# Variants of a minibinder against a TfoX N-terminal domain-containing protein

The target is a TfoX N-terminal domain-containing protein from Actinomycetes.

Target sequence: MVFDDQLAARVREALADQSGVTEKRMFGGLAWLVHGHMAVVALNGGGLMVRVARADHEMMLAEPGTATMVMRSRPLRGWITVAEQACATRSDLVTWVRRGLTYALTLPGR

Starting binder: GIFRQFFRITDKDGTEYEVDIEAEIDDETKVATLQRLIVNGLAPARERNRMAWYIMAAIDSGHFEDVLEAYQ

The two are predicted to dock like this:
């Protein structure tokens, strides 16, 4: 999966100091699990899907390049898609990765 | 209890995916229904990868009702 390797390397760097991180590759993308919880996904086509508290979902949509995952008109609250251009800089990428990491760390490990 | 499901799906291009799902679900009827919806949502869906990630994210975060409602 050559095309996602650059984004994956950037996410791994942002998570380098965190223990309890595992990866699952599927559907052309890569998910990072933090203490057994999916926190961040690098999607095949670019961009991220990031787990946040459901209460923060609408606030996160005020950020540029964000959207809600929708399937058959049903939104999935608690997960924010972040367009590739919205996490293009190192600073923006780290911000989004840490948002997912921070929320996942509030959950009981599994 | 804990729902754990392994399954392998093949997309229209012949690519095989292995999916390993673990979630807390305490109703065997919901487990059976969710298994069927995951297979139907992953195998035949036109936007298969996006739908697959929606389903995985919903299950991982404990919100499989969003998946059930999307298929009603």
């Amino acid at each position: 999966m050559v095309f996602d390797d650059q984004l994956a390397a950037r996410v791994r760097e942002a998570l380098a100091d965190q223990s309890g991180v595992t990866e699952k590759r599927m559907f052309g993308g890569l998910a990072w699990l933090v203490h057994g919880h999916m926190a961040v996904v690098a999607l095949n086509g670019g961009g991220l899907m990031v787990r946040v508290a459901r209460a923060d979902h609408e606030m996160m949509l005020a950020e540029p390049g964000t959207a809600t995952m929708v399937m058959r008109s049903r939104p999935l609250r608690g997960w924010i898609t972040v367009a590739e251009q919205a996490c293009a800089t190192r600073s923006d990428l780290v911000t989004w990765v840490r948002r997912g990491l921070t929320y996942a760390l509030t959950l009981p490990g599994r | 209890g804990i729902f754990r499901q392994f399954f392998r799906i093949t997309d229209k291009d012949g690519t095989e995916y292995e999916v390993d799902i673990e979630a807390e679900i305490d109703d065997e009827t919901k487990v059976a229904t969710l298994q069927r919806l995951i297979v139907n949502g992953l195998a035949p869906a036109r936007e298969r990868n996006r739908m697959a990630w929606y389903i995985m994210a919903a299950i991982d975060s404990g919100h499989f009702e969003d998946v059930l409602e999307a298929y009603q």

All structures and outcomes here come from computed predictions, and none has been measured.

Trial 1. A70W is predicted to be neutral for binding. In the binder's second helix, A70 rests against target R74, and tryptophan extends that contact to target M71 and R72. The wider coverage brings no evident benefit, so the starting binder remains the baseline, the design on which the next trial builds.

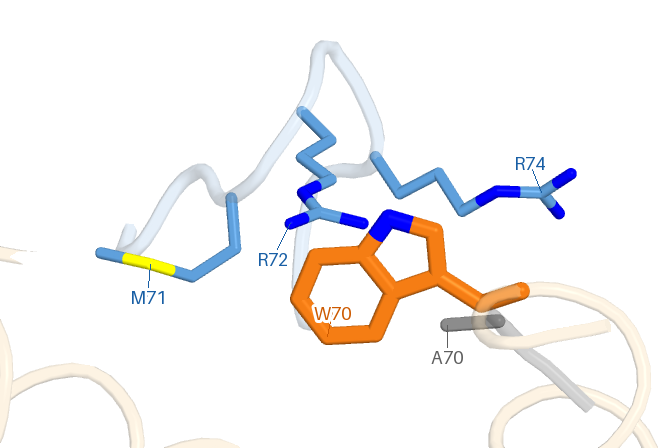
A70W beside target M71, R72 and R74, with the old side chain gray, the new one orange and target residues blue. These views use one predicted model apiece and draw its polar contacts as dashes; some don't hold up in repeat predictions, and the text doesn't count them.

Trial 2. W53Y+E69Q+Y71M, placed in the baseline, leaves predicted binding where it was. W53, in the binder's first helix, fills a largely hydrophobic pocket formed by target M26, F27, G29, A31, M38, V41, L43 and M49. Tyrosine covers less of it but hydrogen-bonds to the target backbone at F27, G29 and N44. Q69 loses the salt bridge to target R74, while the new methionine's backbone bonds to target R72. Gains and losses may cancel, and the mutations are dropped.

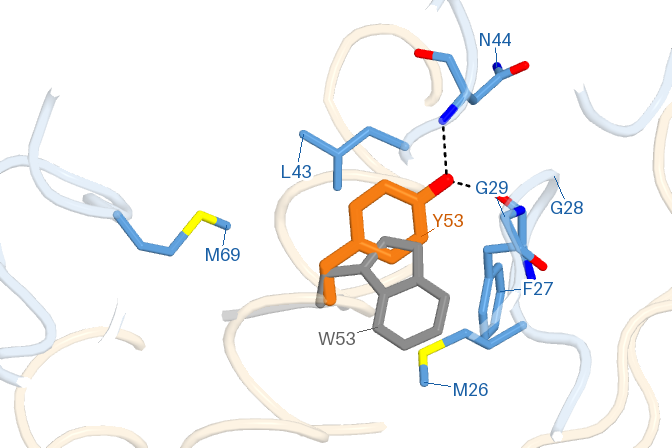
W53Y among target M26, F27, G29, L43 and N44.

Trial 3. The M51I variant's predicted affinity seems the same as the baseline's. Both side chains reach from the first helix to target M71, suggesting that either provides adequate nonpolar contact. Methionine stays.

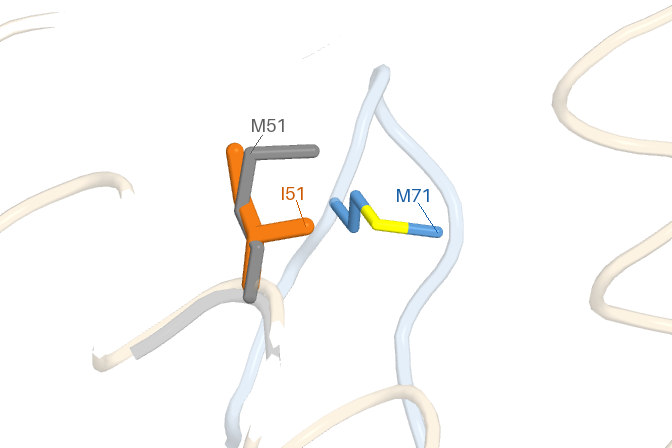
M51I next to target M71.

Trial 4. With I9L in place, the target is modelled as engaged about as well as by the baseline. I9, on the binder's first strand, only grazes target F27, and leucine makes no lasting contact. There is apparently little to lose here, and I9 is retained.

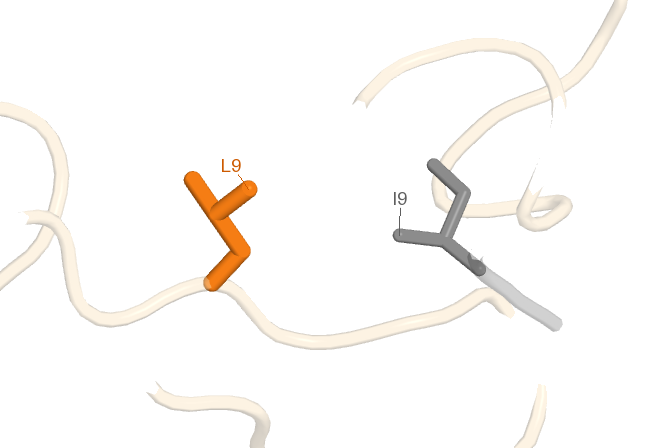
I9L, with no target residue near enough to be drawn.

Trial 5. H63W is favorable for predicted binding. Histidine in this binder loop lies against target R54, whereas tryptophan reaches target L76. Binder L37 also gains contact with target F27, and binder M56 with target M38. The larger ring plausibly buries more nonpolar surface, and H63W joins the baseline.

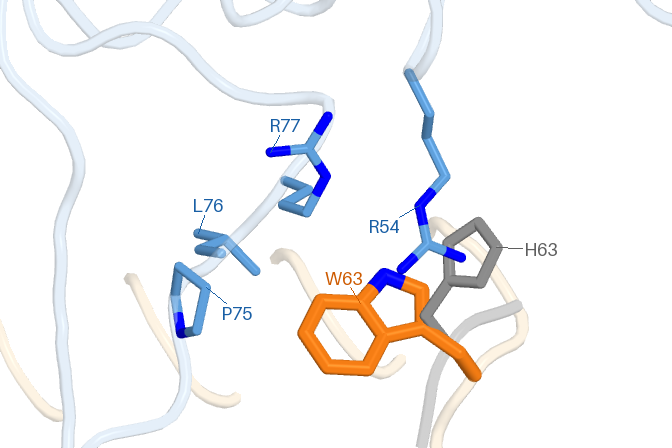
H63W with target R54, P75, L76 and R77.

Trial 6. F6I+M56A, added to the baseline, shifts computed binding favorably. Position 6, on the binder's first strand, has no stable target contact before or after. In the first helix, M56 presses against target M26, F27 and M38, while alanine only brushes the latter two. Relief of crowding is possible, but neither mutation is tested alone. Both carry forward.

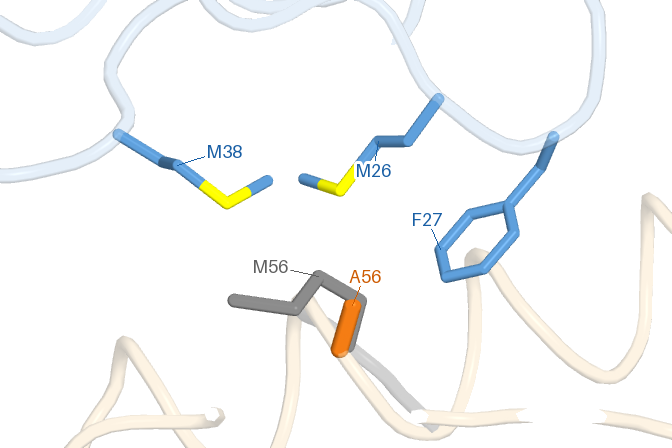
M56A facing target M26, F27 and M38.

Trial 7. The W53L+A70D variant's predicted affinity is far lower than the baseline's. Leucine reaches only M26, F27 and G29 in the target pocket, and binder N49 loses its hydrogen bond to the target F27 backbone. D70 gains a salt bridge to target R74 but gives up a backbone bond to target R72. An underfilled pocket is a likely contributor, and neither mutation is kept.

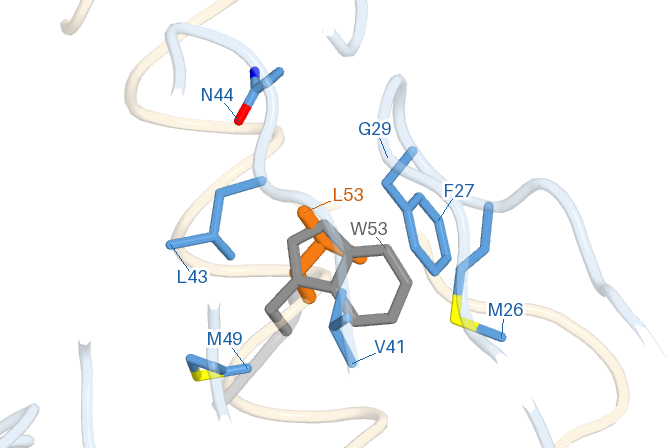
W53L amid target M26, F27, G29, V41, L43 and M49.

Trial 8. With L37K in place, the target is predicted to be engaged far worse than by the baseline. L37, on the binder's third strand, touches target F27; the lysine variant cannot be reliably placed on the target. A charge is probably poorly accommodated in this nonpolar contact, and leucine stays.

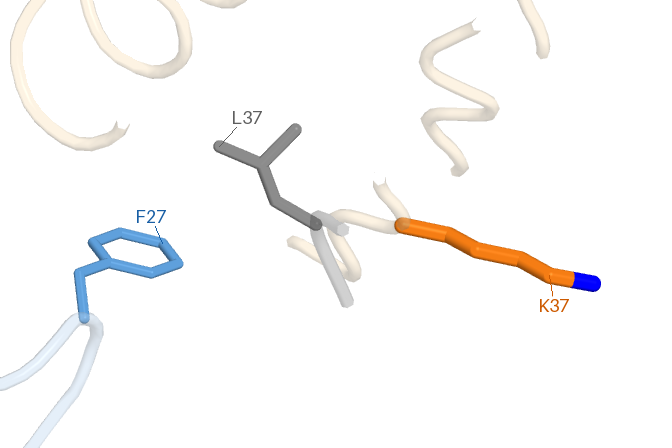
L37K overlaid on the earlier pose, near target F27.

Trial 9. Y71L is predicted to be strongly unfavorable for binding. The tyrosine, in the binder's second helix, lies along target R72, whereas leucine holds that residue only through a backbone hydrogen bond. Binder A70 also loses its bond to target R72, and binder D60 its salt bridge to target R51. These scattered losses may explain the drop. The baseline is unchanged.

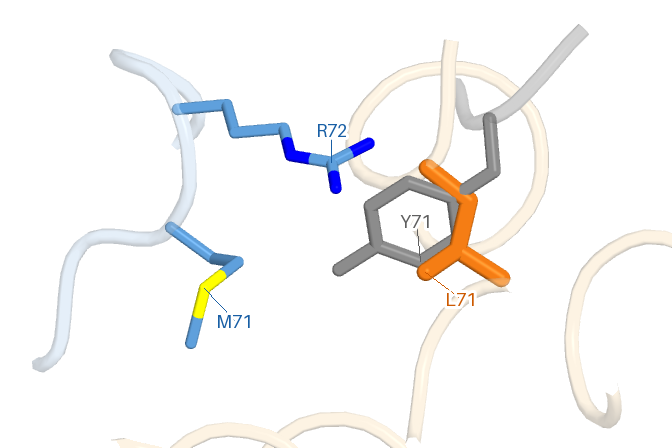
Y71L beside target M71 and R72.

Trial 10. A52L+Y54M+W63E, placed in the baseline, shifts modelled binding sharply for the worse. L52 still meets target F27, and E63 forms a salt bridge with target R54. M54 keeps the tyrosine's contacts with target M69, V70, M71 and L76 but, lacking a hydroxyl, loses its hydrogen bond to the target R74 backbone. Removing the aromatic side chains or enlarging position 52 could be responsible. All three are discarded.

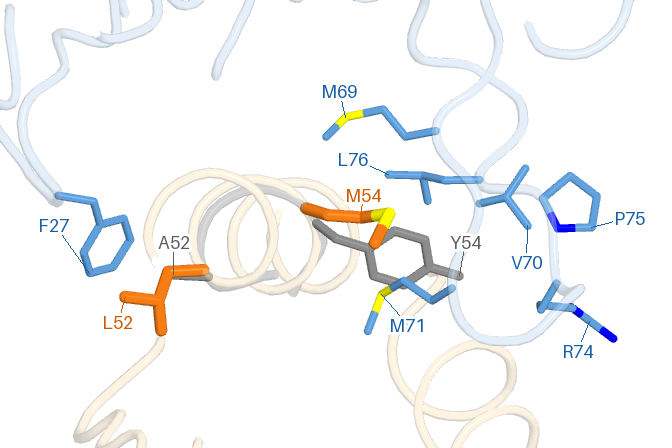
Y54M and A52L with target F27, M69, V70, M71, R74 and L76.

Trial 11. The N49L+R50W+D60Q variant's computed affinity is far below the baseline's, and no dependable bound arrangement emerges. In the baseline's first helix, N49 bonds to the target F27 backbone, R50 lies against target M69 and M71, and D60 pairs with target R51 and R110. Leucine cannot make a side-chain hydrogen bond and glutamine has no charge, so lost polar anchoring is a plausible cause. None is adopted.

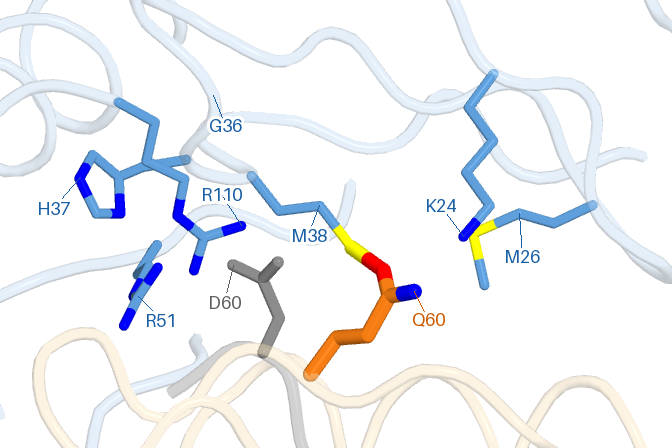
D60Q near target M38, R51 and R110.

Trial 12. With M51V+D66G+Y71L in place, predicted engagement of the target is far better than the baseline's. V51 eases away from target M71, and G66 skims target R74 where aspartate had no steady partner. Binder L71 trades the tyrosine's packing against target R72 for a backbone bond and, along with binder I55, now contacts target M71. Binder D11 reaches target R72, and binder E69 pairs with target R74. Since Y71L alone fared badly, its companions may let the second helix settle differently. All three enter the baseline.

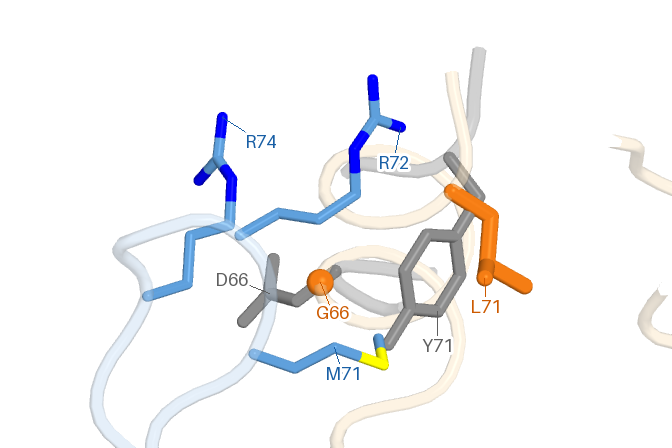
Y71L and D66G with target M71, R72 and R74.

Trial 13. V51L is strongly unfavorable for computed binding. Leucine contacts target M71 more fully than valine does, but binder I9, T10 and D11 lose interactions with target R72. Extra bulk may displace that target loop in this background, although the starting binder tolerated larger residues here. Valine stays.

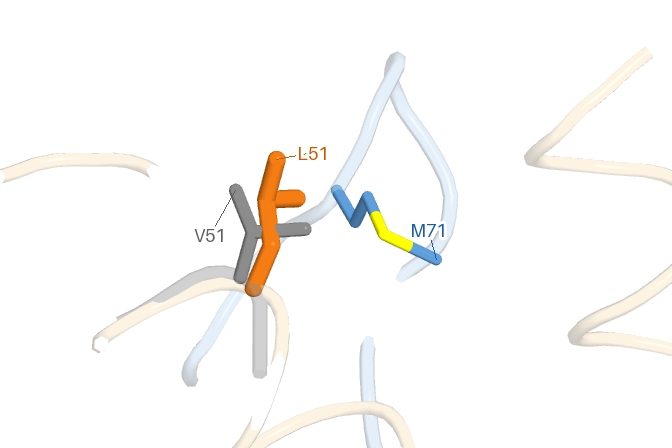
V51L next to target M71.

Trial 14. W53I, introduced into the baseline, shifts predicted binding unfavorably. Isoleucine retains target F27, L43 and M49 but loses the rest of the pocket, and binder D11 lets go of target R72. A short branched chain apparently cannot replace the broad ring, so W53 remains.

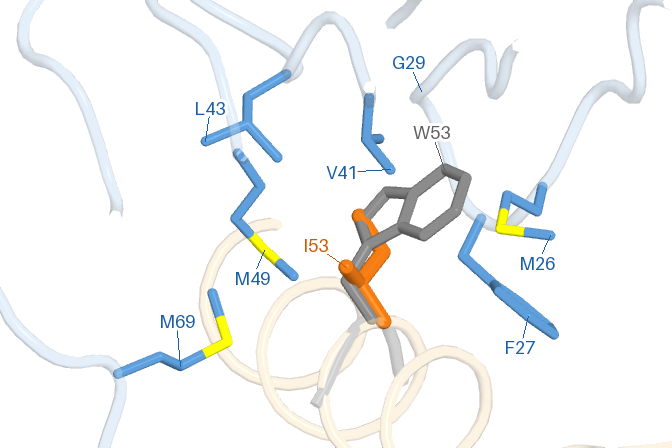
W53I among target M26, F27, G29, V41, L43 and M49.

Trial 15. The N49H+A57F variant's expected affinity is much lower than the baseline's, and its position on the target is uncertain. In the baseline, A57 sits against target W79, where phenylalanine may not fit. Histidine could also disrupt the bond from binder N49 to the target F27 backbone. The effects cannot be separated, and both mutations are dropped.

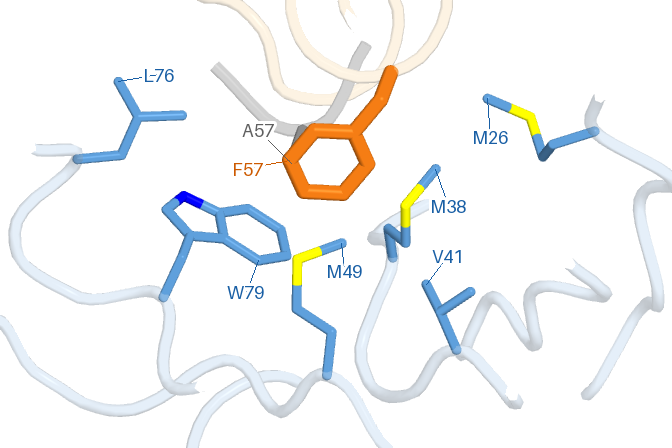
A57F with target M38, V41, M49, L76 and W79.

Trial 16. With S61F in place, the target is modelled as engaged far worse than by the baseline. S61, in the first helix, hydrogen-bonds to target W79, while the variant yields no trustworthy complex. Phenylalanine removes the hydroxyl and adds bulk, either of which could matter. Serine is kept.

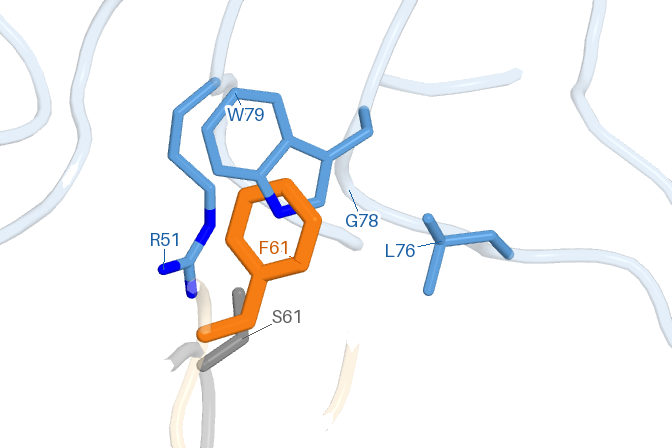
S61F overlaid on the earlier pose, near target R51, L76, G78 and W79.

Trial 17. D11T+A52I+A57L is predicted to be highly unfavorable for binding, with no reliable placement from which to read new contacts. In the baseline, D11 bonds to the target R72 backbone, while A52 and A57 fit against target F27 and W79. Enlarging the alanines may hold the first helix off the target, though the loss of D11 could contribute. The baseline stands.

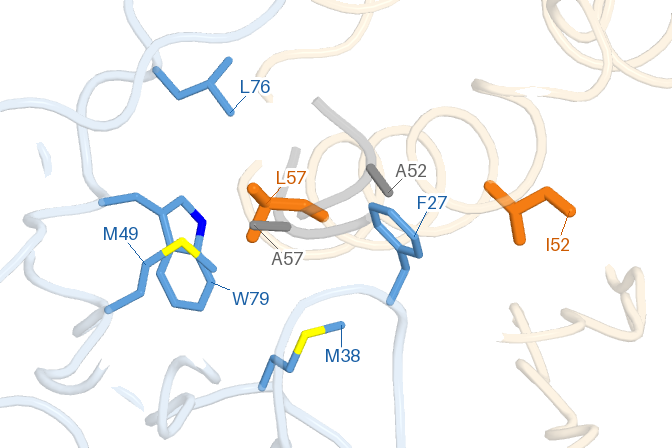
A57L and A52I with target F27, M38, M49, L76 and W79.

Trial 18. N49E+W53L, placed in the baseline, shifts computed binding unfavorably. E49 hydrogen-bonds to target N44 instead of the target F27 backbone, and L53 touches only target G28 and M49. Poor pocket filling again fits the result, as with the other aliphatic replacements of W53. Neither mutation carries forward.

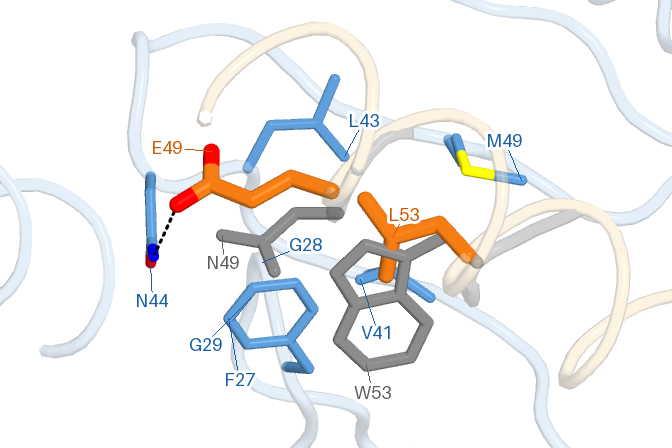
W53L and N49E near target F27, G28, N44 and M49.

Trial 19. The K12D+L37V variant's predicted affinity appears to match the baseline's. K12, in a binder loop, hardly reaches target S73, whereas aspartate hydrogen-bonds to it and touches target R72. V37 preserves the contact with target F27. Losses elsewhere, including binder I55 against target M71, may offset the new bonds, and the baseline is retained.

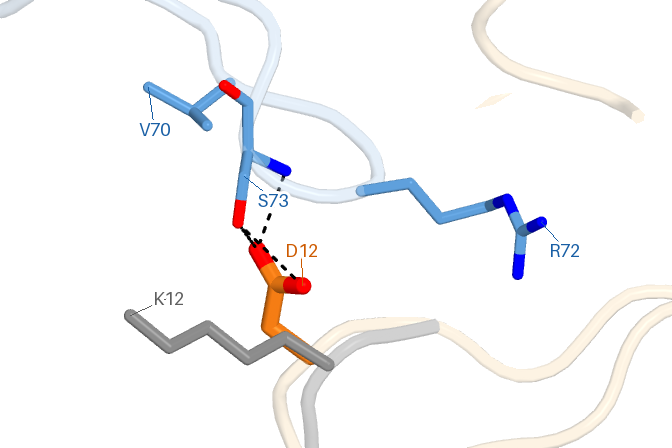
K12D beside target V70, R72 and S73.

The best design overall is that of trial 12, which carries F6I+M51V+M56A+H63W+D66G+Y71L. It is predicted to bind far better than the start, with a confidently modelled interface.

Final binder: GIFRQIFRITDKDGTEYEVDIEAEIDDETKVATLQRLIVNGLAPARERNRVAWYIAAAIDSGWFEGVLEALQ

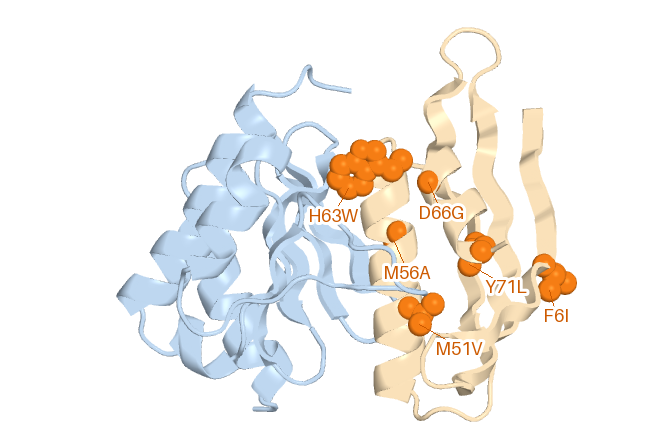
The final complex, with the target pale blue, the binder pale orange and side chains that differ from the start as orange spheres.

The predictions favor a binder anchored by its first helix. Position 53 calls for an aromatic ring in the target's hydrophobic pocket: tryptophan serves, tyrosine is tolerated in one combination, and variants with leucine or isoleucine fall behind. The best design keeps Y54 along the target's M69 to L76 loop, small residues at 52, 56 and 57, and polar N49, D60 and S61 facing target F27, R110 and W79, respectively. Of these supporting positions, only 61 is tested alone.

Around that helix, the predictions favor a nonpolar residue at binder position 37 against target F27, tryptophan at 63 near target L76, and binder V51, G66 and L71 as a set. They disfavor lysine at 37, leucine in place of V51, Y71L on its own, and variants with bulky side chains at 57 or 61.